# Nanobody mutations at the surface of CyaB

An arginine on a strand of the putative adenylyl cyclase CyaB meets the CDR3 loop of a nanobody, in a site that mixes hydrophobic and acidic side chains. All structures and effects on binding described here come from computational prediction, not from measurements at the bench.

Target sequence: MARNVEIKARVDSLAVLEPLAAALSGQEPVSLEQDDTFFTCTHGRLKLRAFADGTGELIFYRRADEAGPKESFYSISPTDAPDTLRETLTLAYGAIGRVKKHRVVFMAGRTRIHLDRVEGLGEFLELEVVLRDGESADAGYEEARTLMSSLGVAPTQLVPGAYLDLLAGTARA

Starting nanobody: QLQLVESGGGLVQAGGSMRLSCAASRNLKLYSVGWHRQAPGKQRELVAKISKSTTNYADSVKGRFTISRDNTKNTVYLQMNSLKVEDTAVYYCAAESVRSFLTYWGQGTQVTVSS

Co-folded model of the target and the binder:
Amino acid sequence: MARNVEIKARVDSLAVLEPLAAALSGQEPVSLEQDDTFFTCTHGRLKLRAFADGTGELIFYRRADEAGPKESFYSISPTDAPDTLRETLTLAYGAIGRVKKHRVVFMAGRTRIHLDRVEGLGEFLELEVVLRDGESADAGYEEARTLMSSLGVAPTQLVPGAYLDLLAGTARA
Amino acid sequence: QLQLVESGGGLVQAGGSMRLSCAASRNLKLYSVGWHRQAPGKQRELVAKISKSTTNYADSVKGRFTISRDNTKNTVYLQMNSLKVEDTAVYYCAAESVRSFLTYWGQGTQVTVSS
Repeated sequence: MARNVEIKARVDSLAVLEPLAAALSGQEPVSLEQDDTFFTCTHGRLKLRAFADGTGELIFYRRADEAGPKESFYSISPTDAPDTLRETLTLAYGAIGRVKKHRVVFMAGRTRIHLDRVEGLGEFLELEVVLRDGESADAGYEEARTLMSSLGVAPTQLVPGAYLDLLAGTARA
Repeated sequence: QLQLVESGGGLVQAGGSMRLSCAASRNLKLYSVGWHRQAPGKQRELVAKISKSTTNYADSVKGRFTISRDNTKNTVYLQMNSLKVEDTAVYYCAAESVRSFLTYWGQGTQVTVSS
């Protein structure tokens, strides 16, 4: 089981962030299409992430719904048959939502800088600091705050919850 | 899932050269691939890493080791020159997925450098 420290921020323009992220990374970014289906789960969140190449990942995770930097832990099981797995899990547990996004990933050391365009929601930044086994989360919090400053992300831009939760709020409005 | 198989290890005299290979069961385009080593009684350490356009080396092997990849063969190589007795270890290939945080490990290959 793996752990990270993460933040999510609403941003006005990914185009402004892109050169800053590139400078922090020093590496060419990777573009991904992610199609996440969420299922009923009593002990946390369970999602199936489908990728454009026909593979996917079943992801269990737990994290606080706070706005600031927060610890998350997760377990991932890859699959070569995400469509049939989605069908099976939908029948067994019910699907509670679906989040589609275009993600650009910049790797900055052990931190993943995600520039997300989320269908139905807009543009977001995520930082995910990957913790080593047994490492205290304190170093991760400090690294996340430093990167927020370098990217010009103010604490007032931080949002709680998952994209699934934000989409549910949008539907009510 | 992604499988990694190391080969090319063995016995070599100090000052010699050896090339390790890491064959992957899938394309490595979306992976950061590295070589790690573990000497007896020591912690496993990163030796060299290759990400898309960037290589990184441990200070102890700079100038002696070169990491490279051939994406058409789904293979990553570690060329080891000017080998020293302290390079003796089990060498592991590791691939970190850019998209998922999963890390896949090979089973390792023994490199023994004799004086």

Numbering runs sequentially along each chain, without an antibody scheme. That arginine, the target's Arg112, shares backbone hydrogen bonds with the binder's Ser97 and Val98. Every mutation is in the binder, and each variant is built from and compared with the template, the best design so far.

## Arg99Val

Can valine replace the arginine in CDR3?

The calculation disfavors it. Arg99 lies against the target's Leu32 and Phe51, forming a salt bridge with Asp53 and a hydrogen bond with Thr55. Valine's side chain can supply neither polar bond, though the variant cannot be placed reliably enough to read its contacts.

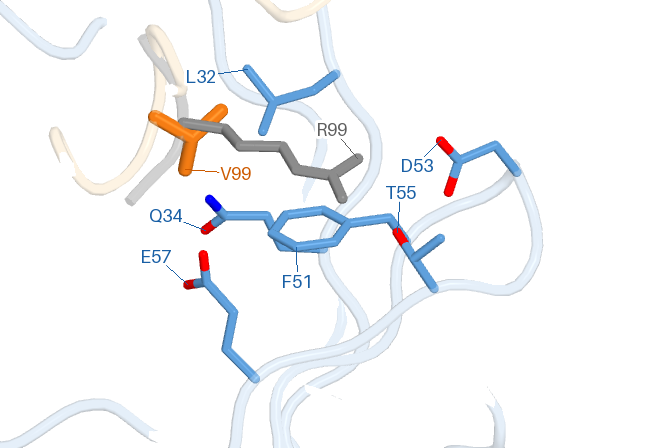
Arg99Val near the target's Leu32, Phe51, Asp53 and Thr55, with the old side chain gray, the new one orange and target residues blue. Only one of the repeated predictions is pictured each time, with dashes for its possible hydrogen bonds; the discussion ignores those that don't recur across predictions.

## Ser32Leu

What does leucine do at position 32 in CDR1?

It is favored and joins the template. Serine has no consistent partner, whereas leucine reaches the target's Met107, as the binder's Glu96 now does too. Covering this hydrophobic methionine plausibly outweighs losses elsewhere, including the hydrogen bond from Ser100 to the target's Glu57.

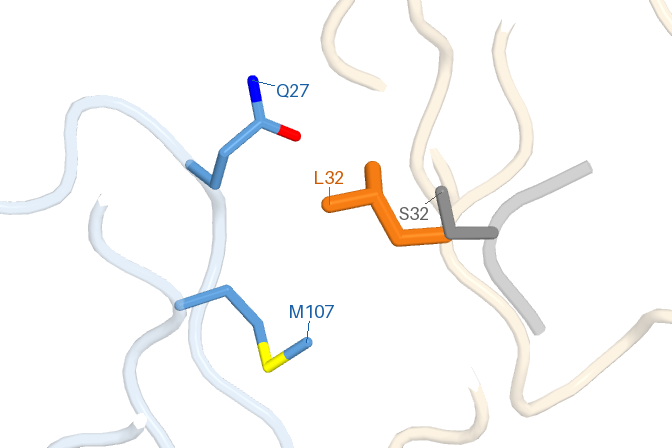
Ser32Leu beside the target's Gln27 and Met107.

## Ser97Trp

How does tryptophan fare at position 97 in CDR3?

The calculation strongly disfavors it. Ser97 shares a backbone hydrogen bond with the target's Arg112, and so close an approach may leave little room for a double ring. The variant yields no dependable arrangement to confirm this.

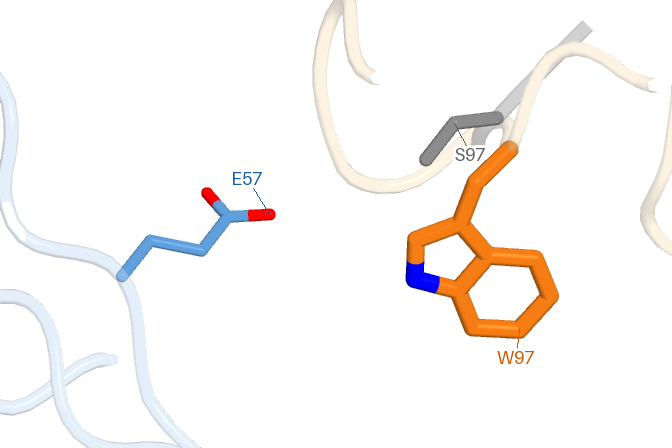
Ser97Trp with the target's Glu57.

## Phe101Pro

Can proline take over from phenylalanine in CDR3?

This variant is favored and becomes the template. Phe101 touches the target's Ala2, Tyr74, Arg112 and Val130; proline keeps Tyr74 and Arg112 and adds Ile76. Its rigid ring may steady the loop, since neighboring Ser100 and Leu102 regain contact with the target's Glu57 and Pro78, respectively.

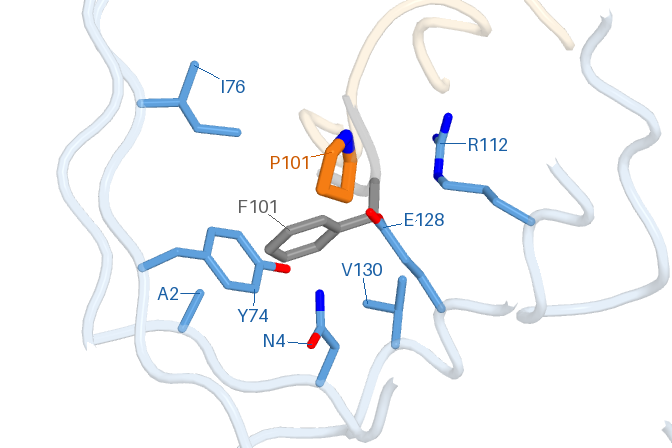
Phe101Pro among the target's Tyr74, Ile76, Arg112 and Val130.

## Arg99Gly

What if position 99 has no side chain?

Glycine is disfavored. It only grazes the target's Leu32 and Phe51 and gives up arginine's bonds to Asp53 and Thr55. New packing elsewhere apparently fails to compensate.

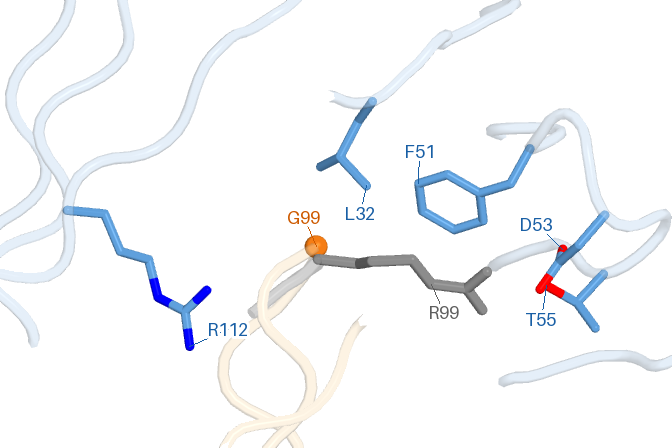
Arg99Gly near the target's Leu32, Phe51, Asp53 and Thr55.

## Thr54Tyr and Ser100Asp

How do tyrosine in CDR2 and aspartate in CDR3 combine?

The calculation disfavors the pair. Tyr54 rests on the target's Gln27 but lacks threonine's hydrogen bonds to Glu28. Asp100 puts a negative charge beside the target's acidic Glu57, where serine offers a hydrogen bond. Either change could be responsible.

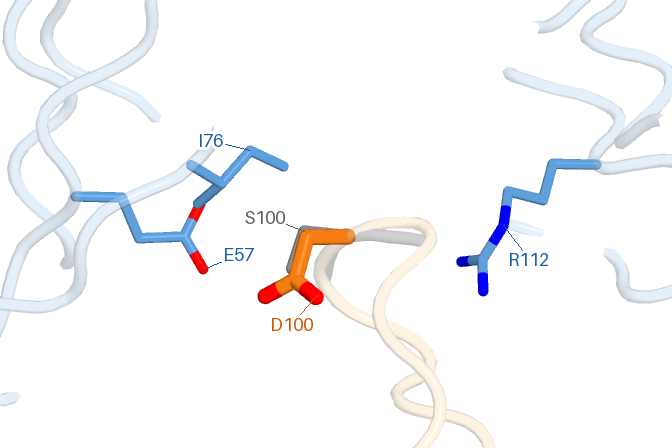
Ser100Asp with the target's Glu57, Ile76 and Arg112.

## Ser51Lys and Asn56Tyr

What comes of two larger side chains in CDR2?

Together they are disfavored. Ser51 hydrogen-bonds to the target's Gln27 and Glu28, which lysine merely brushes, and Tyr56 loses asparagine's faint contact with Gln27. The target's Glu28 gains a salt bridge to the binder's Lys52 but loses hydrogen bonds to its Ser53 and Thr54. That exchange may be costly, though neither mutation can be singled out.

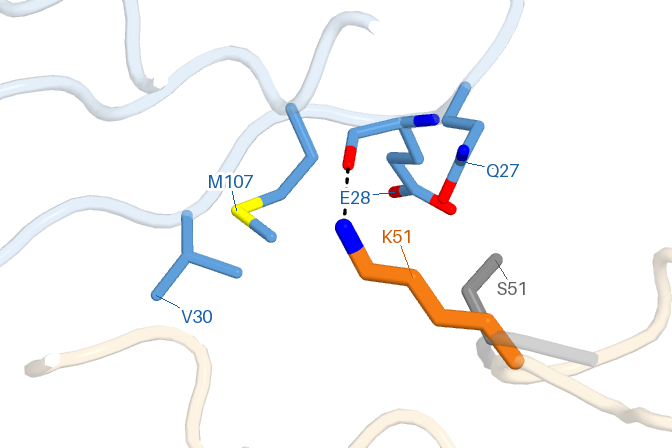
Ser51Lys near the target's Gln27, Glu28 and Met107.

## Arg99Glu

What happens when the charge at position 99 is reversed?

The reversal is disfavored. Glutamate still lies along the target's Leu32 and Phe51, but it faces Asp53 and Glu57 with a like charge. Because the packing survives, trading a salt bridge for repulsion is the likely cause.

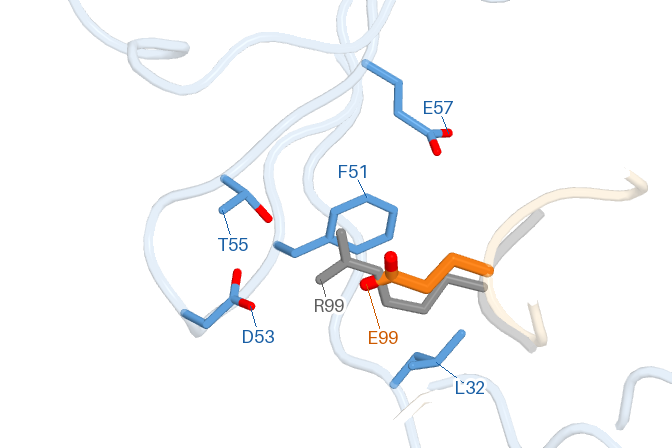
Arg99Glu beside the target's Leu32, Phe51, Asp53 and Glu57.

## Ser100Trp

Does tryptophan suit position 100?

The calculation disfavors it. The ring spreads over the target's Glu57, Ile76 and Pro78, but serine's hydrogen bond to Glu57 disappears. The binder's Val98 and Pro101 also lose contacts with the target's Arg112, suggesting that the bulk displaces the loop.

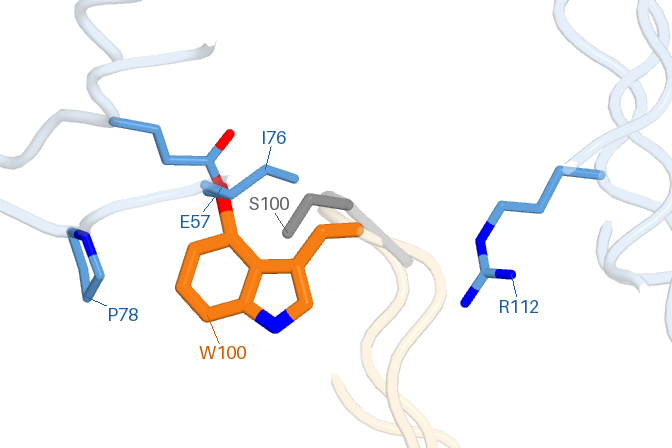
Ser100Trp among the target's Glu57, Ile76, Pro78 and Arg112.

## Arg99Val on the updated template

How does valine fare now that the binder carries Leu32 and Pro101?

Again it is disfavored. Valine retains arginine's packing against the target's Leu32 and Phe51 without the bonds to Asp53 and Thr55, so hydrophobic contact alone seems insufficient here.

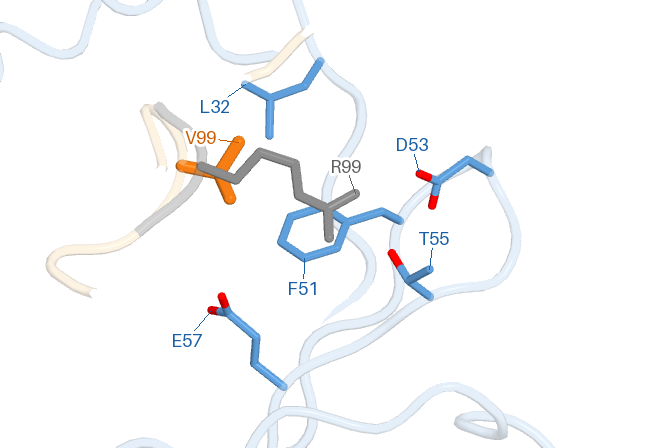
Arg99Val with the target's Leu32, Phe51, Asp53 and Thr55.

## Leu32Tyr and Pro101Arg

What about tyrosine at position 32 with arginine at 101?

This combination is strongly disfavored. Leucine by now only skims the target's Gln27 and Met107, while tyrosine presses on Met107 and hydrogen-bonds to the Glu28 backbone. Arg101 gains a salt bridge to the target's Glu128 but abandons proline's contacts with Ile76 and Arg112. Losing proline may matter, but the contacts explain neither the size of the drop nor each mutation's share.

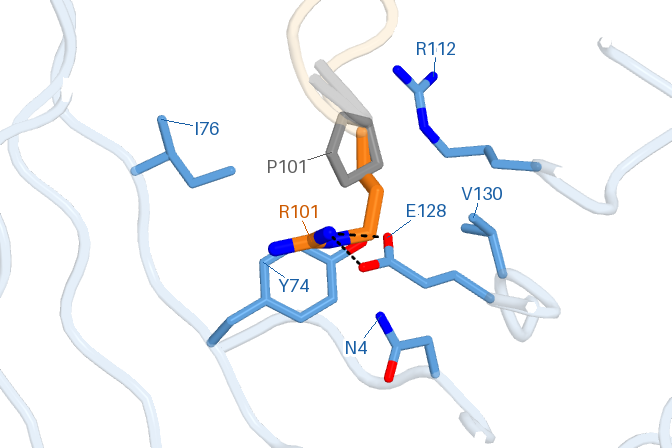
Pro101Arg near the target's Tyr74, Ile76, Arg112 and Glu128.

## Pro101Ser

Can a small polar residue stand in for proline?

Serine is disfavored by the calculation. It stays against the target's Tyr74 and hydrogen-bonds to Glu128, but leaves Ile76 and Arg112. The new bond probably cannot repay the lost packing and rigidity.

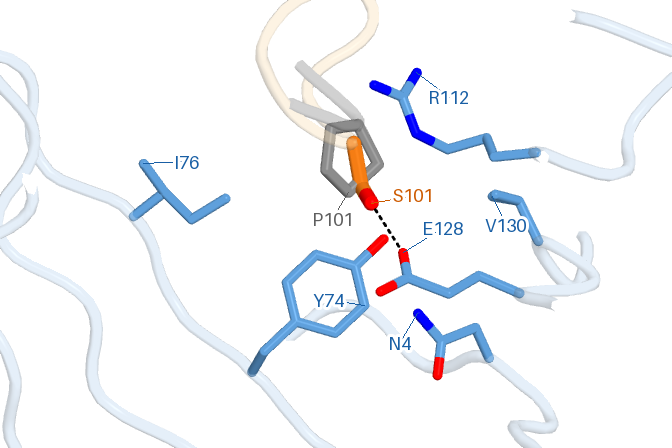
Pro101Ser beside the target's Tyr74, Ile76, Arg112 and Glu128.

## Pro101Thr

What of threonine, with its extra methyl group?

It too is disfavored. Threonine hydrogen-bonds to the target's Tyr74 and touches Arg112 and Val130. Like every alternative to proline here, it lacks packing with the target's Ile76, which suggests that this contact or the ring's shape matters.

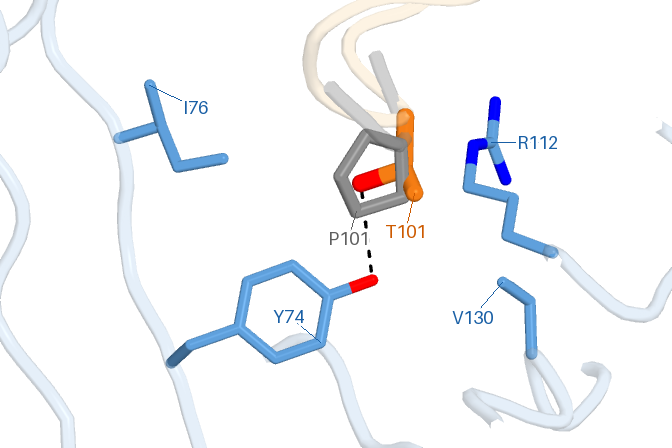
Pro101Thr among the target's Tyr74, Ile76, Arg112 and Val130.

## Arg99Lys

How does lysine compare with arginine at position 99?

The calculation favors lysine, which enters the template. It preserves the packing with the target's Leu32 and Phe51 and the bonds to Asp53 and Thr55, consistent with a need for reach and positive charge. Pro101 adds contact with the target's Val130, but otherwise the contacts do not explain lysine's advantage.

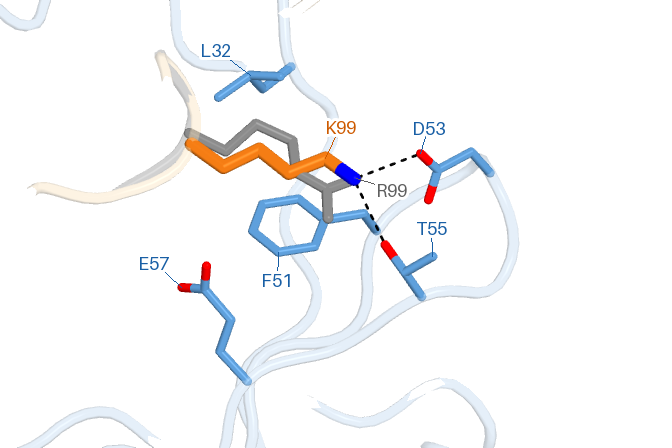
Arg99Lys near the target's Leu32, Phe51, Asp53 and Thr55.

## Leu30Tyr and Ser51Leu

What follows from tyrosine in CDR1 and leucine in CDR2?

The pair is favored, and both mutations carry forward. The old side chains make only glancing contacts in this template. Tyr30 now settles on the target's Val30 and Leu32, and Leu51 on its Gln27 and Val30. Burying this hydrophobic stretch of strand likely helps, though the credit cannot be divided.

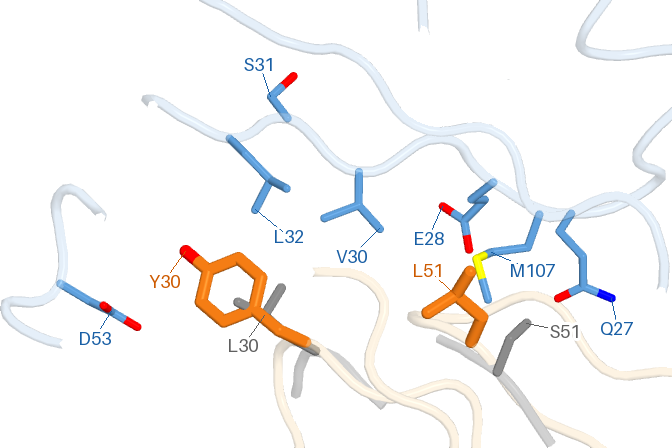
Leu30Tyr and Ser51Leu around the target's Gln27, Val30 and Leu32.

## Leu51His

Would histidine serve at position 51?

The calculation disfavors it. Leucine's packing against the target's Gln27 and Val30 gives way to a hydrogen bond with the Glu28 backbone, while the binder's Thr54 loses its bonds to that glutamate. Nonpolar contact seems the better use of this position.

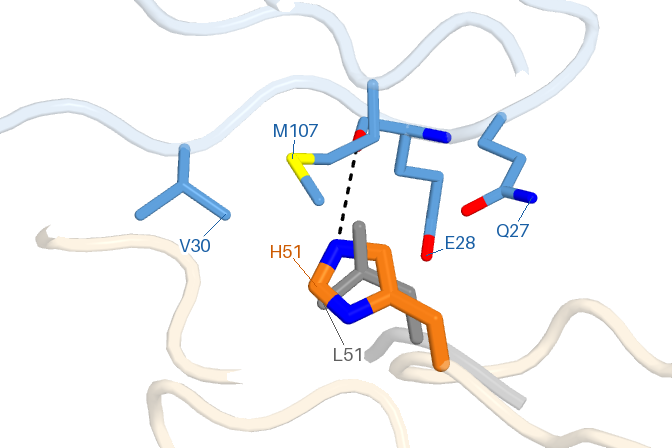
Leu51His beside the target's Gln27, Glu28 and Val30.

## Ser97Leu

Can position 97 accommodate leucine?

The mutation is strongly disfavored. As with tryptophan, no trustworthy complex emerges. Crowding near serine's backbone hydrogen bond to the target's Arg112 would fit both results, but remains an inference.

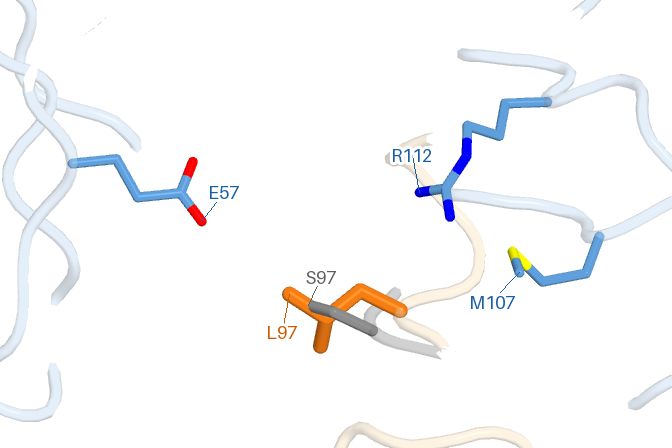
Ser97Leu, overlaid on the template's pose, with the target's Glu57, Met107 and Arg112.

## What does CyaB want from a binder?

The best design combines Leu30Tyr, Ser32Leu, Ser51Leu, Arg99Lys and Phe101Pro. The calculation strongly favors it over the start and predicts its interface with confidence.

Final nanobody: QLQLVESGGGLVQAGGSMRLSCAASRNLKYYLVGWHRQAPGKQRELVAKILKSTTNYADSVKGRFTISRDNTKNTVYLQMNSLKVEDTAVYYCAAESVKSPLTYWGQGTQVTVSS

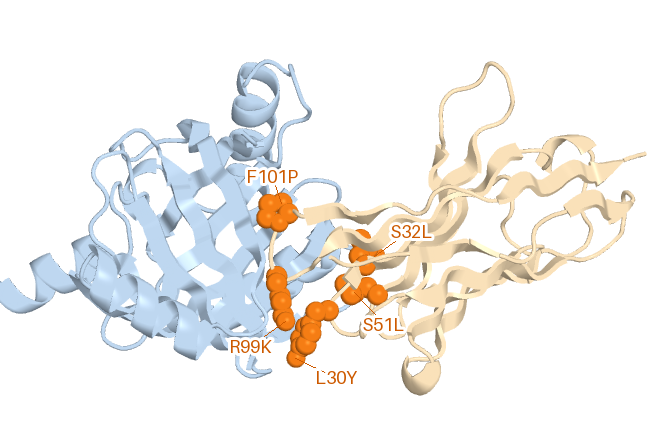
The final complex, with the target pale blue, the binder pale orange and side chains that differ from the start as orange spheres.

The predictions favor a CDR3 held to the target's Arg112 by backbone hydrogen bonds at positions 97, 98 and 100, with Val98 and Leu102 covering hydrophobic surface. They prefer small serines at 97 and 100, proline at 101 against the target's Tyr74 and Ile76, and a long positive side chain at 99, especially lysine, reaching the target's Asp53.

In the other loops, they favor the binder's Tyr30 and Leu51 together around the target's Val30, and leucine at 32, although its contact with the target's Met107 fades in later templates. The binder's polar Ser53 and Thr54 supply hydrogen bonds to the target's Glu28.

The predictions argue against bulk at 97 or 100, short or acidic residues at 99, polar replacements for Pro101 and histidine at 51. A new hydrogen bond or salt bridge does not ensure better predicted binding when it comes at the cost of existing contacts.